Engineer: The target is an ANR family transcriptional regulator from Budvicia aquatica, possibly a single domain of it: MMSQRVLTWSGSNYSELARVAAEKERAHDWVEAITQWEQAAYMAKFPENRAWATARAEACRHRCAQTRRGLT

The starting nanobody, numbered sequentially along its chain, is: QVQLVETGGGLVQAGGSLRLSCAASGRISSNYSMAWFRQAPGTEREFVALIISFGITGYADSVKGRFVISRDNDKNMAYLQMNSLKSEDTAIYYCGAFRTFLLGSGGLKEAIDYWGQGTQVTVSS

Modelled complex:
Amino acid sequence: MMSQRVLTWSGSNYSELARVAAEKERAHDWVEAITQWEQAAYMAKFPENRAWATARAEACRHRCAQTRRGLT
Amino acid sequence: QVQLVETGGGLVQAGGSLRLSCAASGRISSNYSMAWFRQAPGTEREFVALIISFGITGYADSVKGRFVISRDNDKNMAYLQMNSLKSEDTAIYYCGAFRTFLLGSGGLKEAIDYWGQGTQVTVSS
């Protein structure tokens, strides 16, 4: 179950949260990217957006693990 | 240029199973991820499933637990195993390819670079 708490005060809709998540992901800020993608998935009204954001968060987890192993 | 061709559609009784295949011609590499969408008459094309890097999958709620998406990168194939089919699953099924690392706020449908021609699935009672 997704948390009802939003880490930002903006109360951003899916598009804003996904935009921020993508920016963090492009910057390799994996922990923040994961958080933002999960928040986007929580706010998503359309199933493809929820599935997409959830999948991106998981991909960021894989990237985060690779970085901690020194593989990147 | 990439062309996607869906096969495996047909007529099946409710409760049955069907496996769809999506063959890619040309160079589709690990840079592309795959998705399935479907469209019933009078509706917009709706999301069914996706598979991205690391084998991570996602599903529409209406098919979760019944459908399984998979892919074989070496063969340039994606698959959709459809179990416990219902009449509401009747539709034309489209596979689509999108770049794995396309990052943006837009929906998945807008990110699809290549669409297949579609294959009809008809579930009879």
């Amino acid at each position: 179950m997704m948390s009802q708490r939003v880490l930002t005060w903006s109360g951003s809709n899916y598009s804003e949260l996904a935009r921020v998540a993508a920016e963090k992901e492009r910057a390799h800020d994996w922990v923040e990217a994961i958080t933002q993608w999960e928040q986007a998935a929580y706010m998503a009204k359309f199933p493809e957006n929820r599935a997409w954001a959830t999948a991106r968060a998981e991909a960021c987890r894989h990237r985060c693990a690779q970085t901690r192993r020194g593989l990147t | 240029q990439v062309q996607l061709v869906e096969t495996g559609g047909g007529l099946v009784q409710a409760g049955g199973s069907l496996r769809l295949s999506c063959a890619a011609s040309g160079r589709i590499s690990s840079n592309y991820s795959m998705a399935w969408f479907r469209q019933a008459p009078g509706t917009e094309r709706e999301f069914v499933a996706l598979i991205i890097s690391f084998g991570i999958t996602g599903y529409a709620d209406s098919v979760k637990g019944r459908f399984v998406i998979s892919r074989d990168n070496d063969k340039n194939m994606a698959y959709l195993q459809m179990n416990s089919l219902k009449s509401e699953d009747t539709a034309i099924y489209y596979c689509g390819a999108f770049r794995t690392f396309l990052l943006g706020s837009g929906g998945l449908k807008e990110a699809i670079d290549y669409w297949g021609q579609g294959t009809q699935v008809t579930v009879s009672s």

Analyst: All structures and binding effects here are computational predictions, not experimental measurements.

Engineer: Does replacing S with Q at position 105, in the nanobody's CDR3, weaken or strengthen binding?

Analyst: Neither; predicted binding is steady. Serine only grazes the target's S15, and glutamine makes no lasting contact, so little seems to be lost. The parent sequence keeps serine.

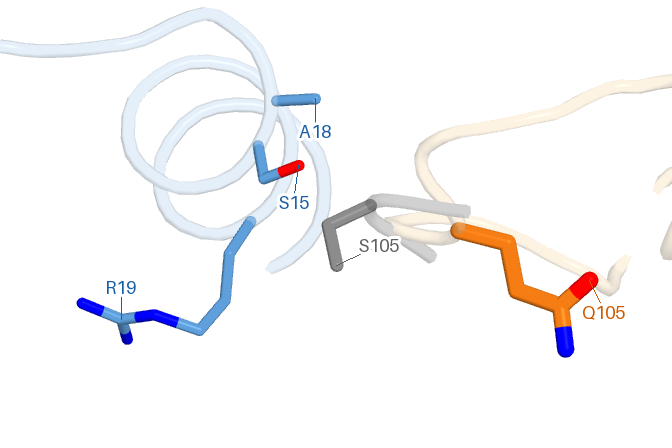
S to Q at 105 near target S15, A18 and R19, with the old side chain gray, the new one orange and target residues blue. The close-ups each come from a single predicted structure, whose polar contacts are dashed; some don't hold up in repeat predictions, and the text doesn't count them.

Engineer: What is the net effect of S to G at position 105?

Analyst: A predicted gain, so glycine enters the parent sequence. Light contact extends from target S15 to A18 and R19. Glycine's flexibility may let the loop settle against that helix.

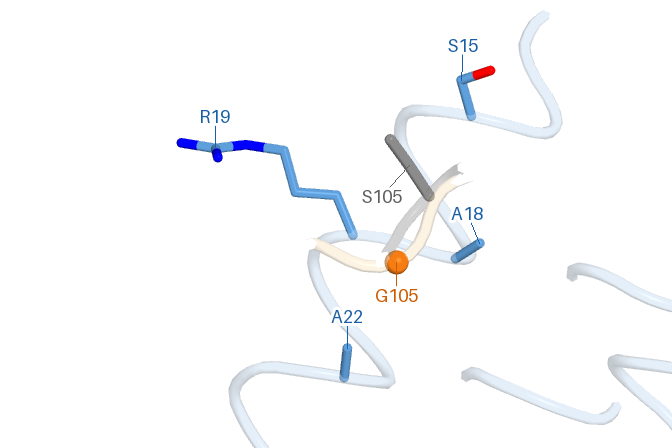
S to G at 105, with target S15, A18, R19 and A22.

Engineer: True or false: S to H at 53, T to V at 100 and G to L at 105 together change binding very little.

Analyst: False; predicted binding deteriorates sharply, with no reliable bound structure. In the parent sequence, S53 in CDR2 brushes target R56 and A59, while T100 in CDR3 rests on target W52. Added bulk at 53 or 105 may crowd the interface, but no single replacement can be blamed. All are dropped.

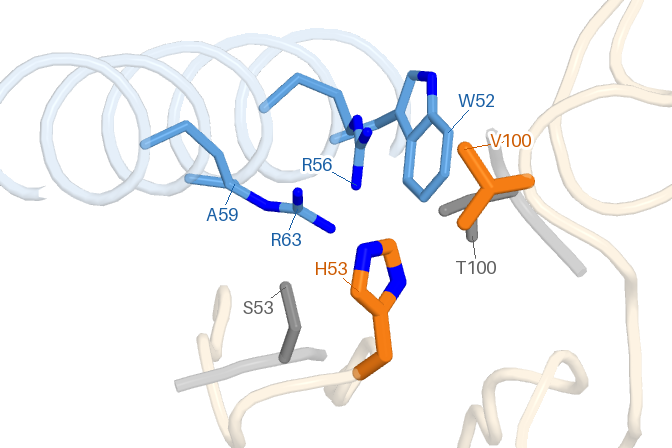
T to V at 100 and S to H at 53, with target W52, R56, A59 and R63.

Engineer: Any binding penalty from I to V at 52, F to V at 54 and Y to E at 59, all in CDR2?

Analyst: Yes, a large predicted penalty, and the placement becomes uncertain. The nanobody's I52 lies against target W52 and A55, and its F54 against A59, H62 and R63; its Y59 makes no lasting contact. Two smaller side chains may leave gaps, though this step cannot separate the effects. None is kept.

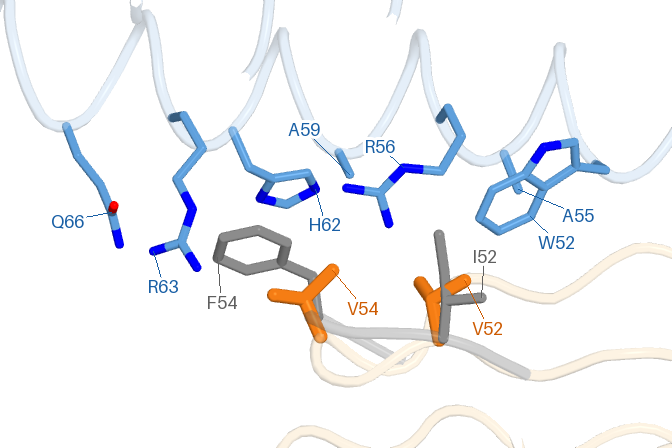
I to V at 52 and F to V at 54, laid onto the earlier pose, with target W52, A55, R56, A59, H62, R63 and Q66.

Engineer: Do F to Y at 54, T to I at 100 and L to N at 108 weaken or strengthen binding?

Analyst: They greatly weaken it in the prediction, leaving no dependable pose, and are discarded. Besides altering two packing residues at 54 and 100, they remove CDR3's L108, which presses on target E48 and hydrogen-bonds through backbone to N49. Polar asparagine may suit that spot poorly, but it isn't isolated.

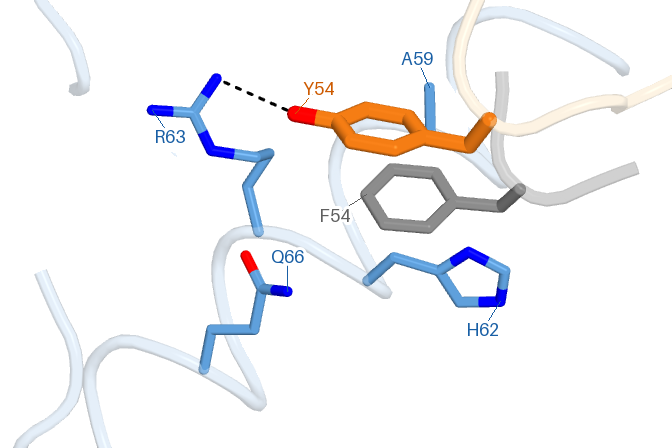
F to Y at 54, with target A59, H62, R63 and Q66.

Engineer: What is the net effect of L to I at position 102, in CDR3?

Analyst: A predicted loss, so leucine stays. Neither residue touches the target consistently, so the contacts don't explain it.

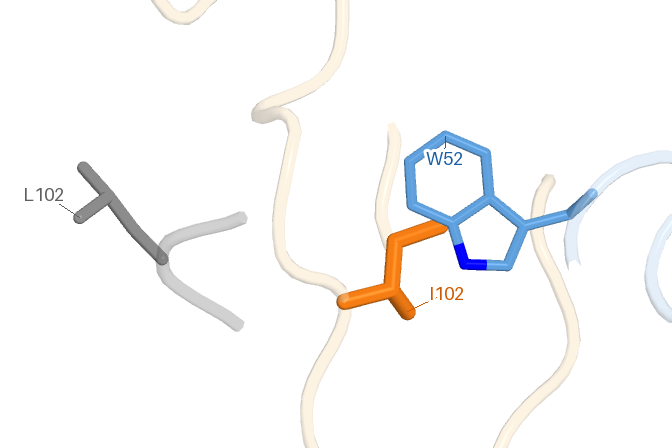
L to I at 102, with the old binder laid onto the new pose, near target W52.

Engineer: True or false: T to G at position 100 changes binding very little.

Analyst: True, as predicted. Packing against target W52 fades to a light touch, suggesting that threonine's side chain contributes little. The parent sequence is unchanged.

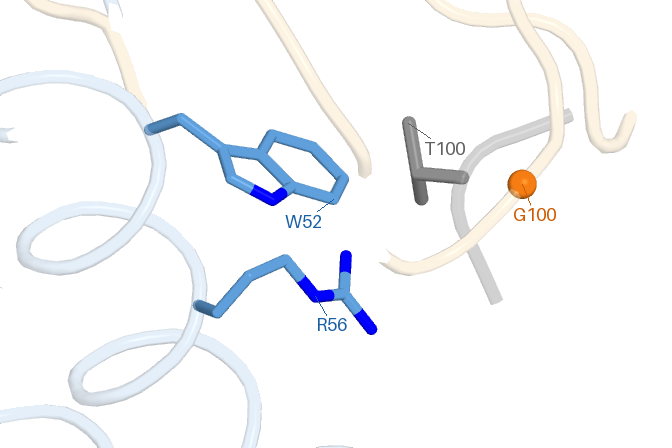
T to G at 100, with target W52 and R56.

Engineer: Any penalty from F to Q at position 54?

Analyst: None; it's a predicted bonus, and glutamine is carried forward. The ring's packing on target A59, H62 and R63 gives way to a hydrogen bond with R56. Glutamine's amide can accept a bond from arginine, which apparently outweighs the lost packing.

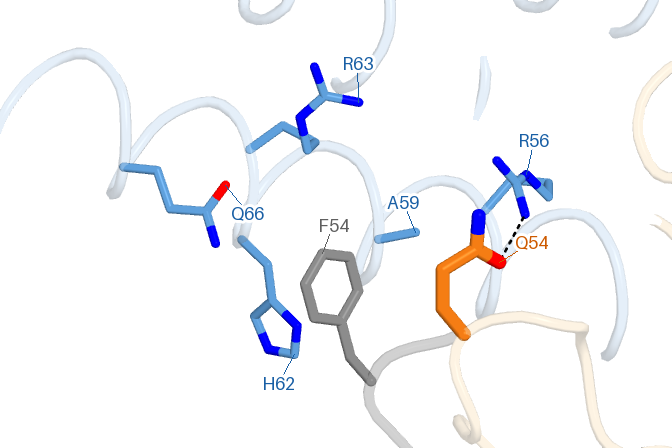
F to Q at 54, with target R56, A59, H62, R63 and Q66.

Engineer: Does I to L at position 56, in CDR2, weaken or strengthen binding?

Analyst: It weakens predicted binding severely, with no trustworthy pose. Isoleucine, which stays, fits against target A55, E58, A59 and H62. Leucine is the same size but branches farther out, so shape probably matters here.

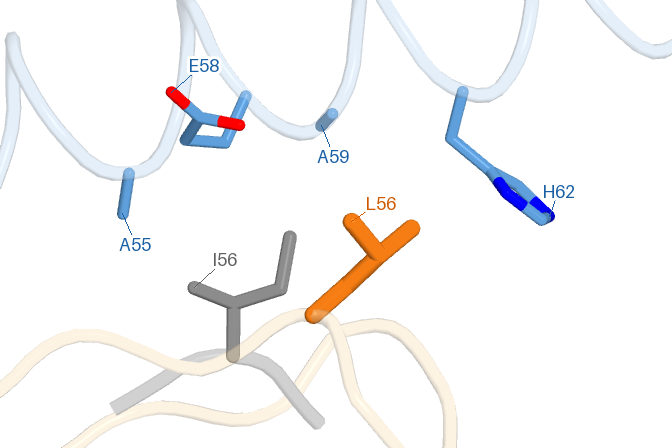
I to L at 56, with target A55, E58, A59 and H62.

Engineer: What is the net effect of A to V at position 111, in CDR3?

Analyst: A computed loss, so alanine remains. Neither side chain has a steady target contact, leaving the cause unclear.

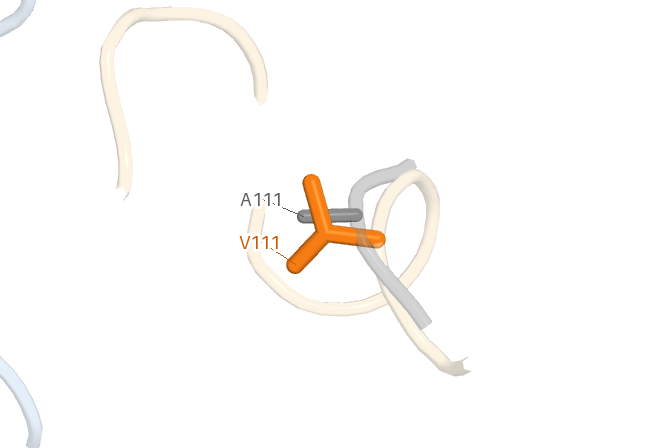
A to V at 111, with no target residue close enough to draw.

Engineer: True or false: L to M at position 50, in CDR2, changes binding very little.

Analyst: False; modelled binding deteriorates badly, and the pose is in doubt. Leucine sits on target A51 and W52, and is retained. Methionine is also hydrophobic, but its longer, unbranched chain may fit that patch poorly.

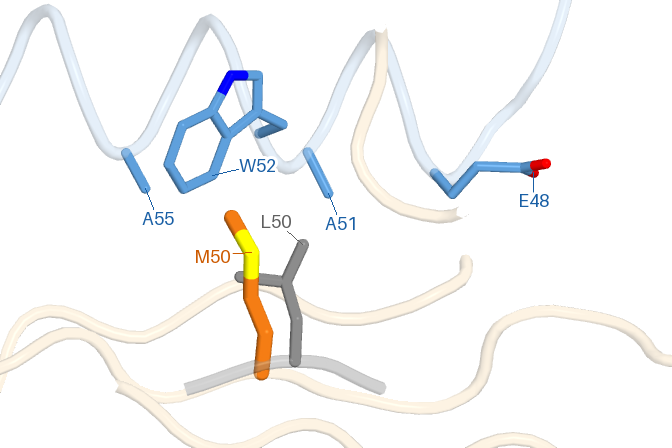
L to M at 50, with target E48, A51, W52 and A55.

Engineer: Any penalty from Q to Y at position 54?

Analyst: Yes, a predicted penalty, so glutamine stays. Tyrosine regains the packing on target A59, H62 and R63 but gives up the R56 hydrogen bond, and the nanobody's F101 loses contact with target E25. As with phenylalanine, a ring seems worth less here than the bond.

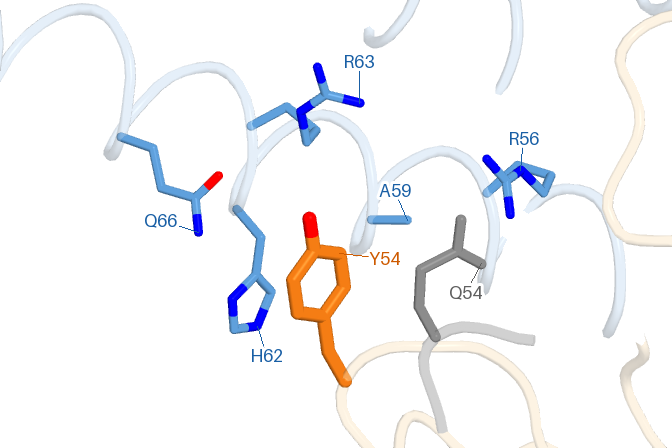
Q to Y at 54, with target R56, A59, H62, R63 and Q66.

Engineer: Do G to N at 105, G to Q at 107 and L to Y at 108 weaken or strengthen binding?

Analyst: They weaken it greatly in the prediction, no pose is convincing, and all are dropped. In the parent sequence, G105 has a backbone hydrogen bond to target S15, G107 skims N49, and L108 lies against E48 and W52. Enlarging all three may crowd the loop, though their shares are unknown.

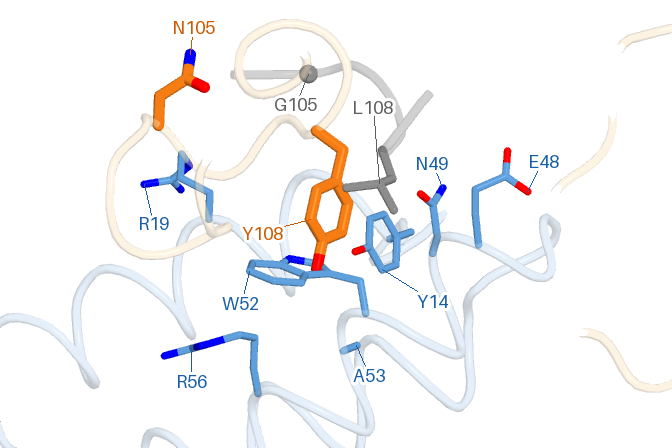
L to Y at 108 and G to N at 105, laid onto the earlier pose, with target Y14, R19, E48, N49, W52, A53 and R56.

Engineer: What is the net effect of I to E at 52, F to R at 101 and G to Y at 107?

Analyst: A large predicted loss, without a reliable complex, so none is kept. Charges replace the nanobody's I52, against target W52 and A55, and its F101, against E25 and R26, while a ring replaces the glycine beside N49. Any of these could disrupt the fit.

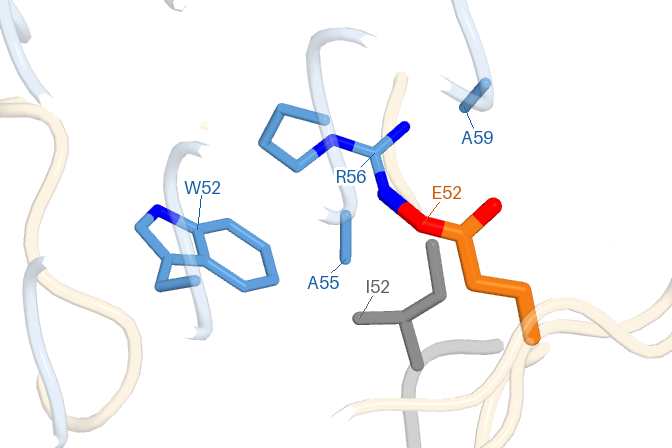
I to E at 52, with target W52, A55, R56 and A59.

Engineer: True or false: L to Y at position 50 changes binding very little.

Analyst: False; predicted binding falls steeply, and the placement is unresolved. Like methionine, tyrosine apparently cannot match leucine's compact fit on target A51 and W52. Leucine stays.

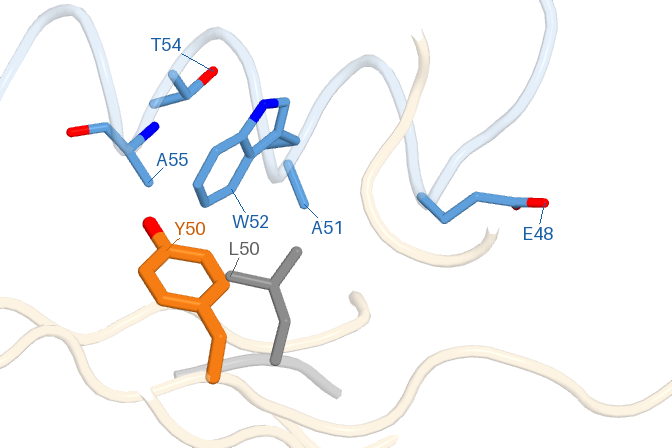
L to Y at 50, with target E48, A51, W52, T54 and A55.

Engineer: Any penalty from T to R at position 100?

Analyst: Yes, a predicted penalty, so threonine remains. It now only brushes target W52 and R56, and arginine keeps just the W52 touch. Since glycine was tolerated, added bulk or positive charge near R56 is a plausible cause.

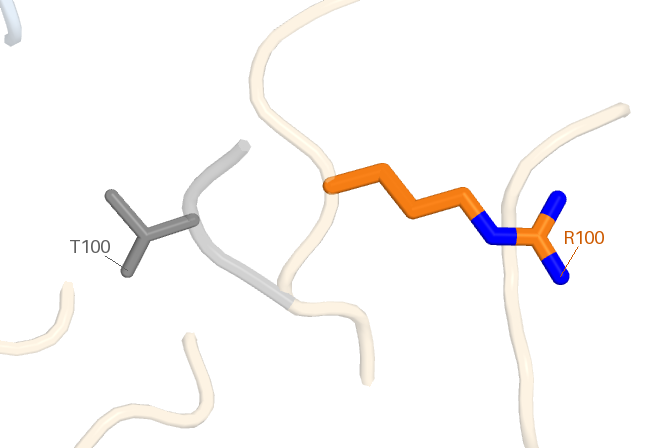
T to R at 100, with the old binder laid onto the new pose and no target residue close enough to draw.

Engineer: Does L to D at position 108 weaken or strengthen binding?

Analyst: It weakens computed binding drastically, leaving no credible pose. Leucine, which is kept, covers target E48 and W52, with a backbone bond to N49. Aspartate probably sacrifices that packing and brings a negative charge near E48.

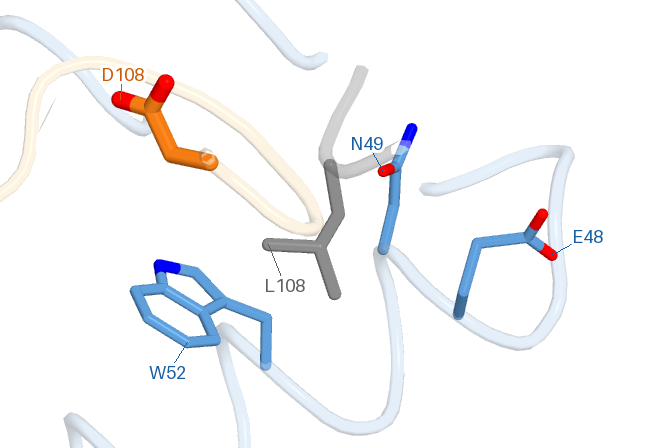
L to D at 108, with target E48, N49 and W52.

Engineer: What is the net effect of S to E at 53, Q to F at 54 and L to I at 102?

Analyst: A predicted gain, and all three are carried forward. Serine had no steady contact, whereas E53 forms a salt bridge with target R56, despite lying near the like-charged target E25. F54 trades the R56 hydrogen bond for packing on A59, H62 and R63, and position 102 still makes no lasting contact. Perhaps glutamate takes over R56, freeing position 54 to pack, but no variant isolates it.

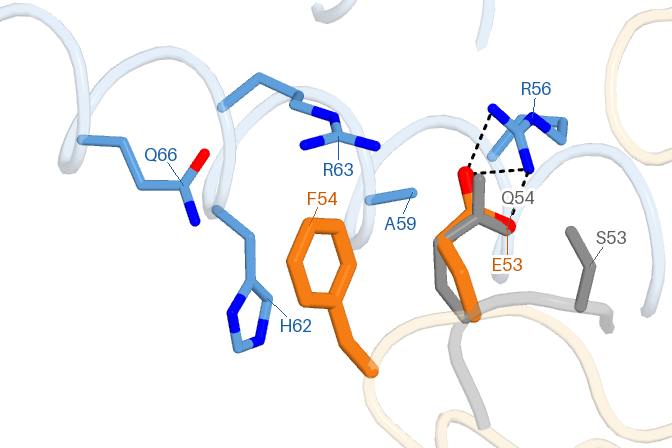
Q to F at 54 and S to E at 53, with target R56, A59, H62, R63 and Q66.

Engineer: Which design is best overall?

Analyst: That one, predicted to bind far better than the start, with a confidently modelled interface. It differs from the start at E53, I102 and G105: QVQLVETGGGLVQAGGSLRLSCAASGRISSNYSMAWFRQAPGTEREFVALIIEFGITGYADSVKGRFVISRDNDKNMAYLQMNSLKSEDTAIYYCGAFRTFILGGGGLKEAIDYWGQGTQVTVSS

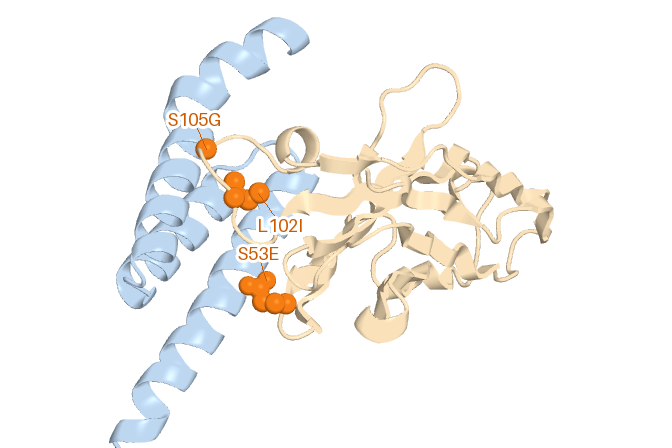
The final complex, with the target pale blue, the binder pale orange and side chains that differ from the start as orange spheres.

Engineer: What does this target want from a binder?

Analyst: The predictions favor closely fitted hydrophobic side chains along its helical face. The nanobody's framework F47 covers target P47, E48 and A51; its L50, I52, F98 and L108 surround target W52; and its I56 lies over A55, E58 and A59. They also favor a partner for target R56, either glutamine at 54 or glutamate at 53 alongside phenylalanine at 54, and glycine at 105. Avoid aspartate at 108, arginine at 100, valine at 111, and reshaping 50 or 56, where even conservative replacements carry large predicted costs.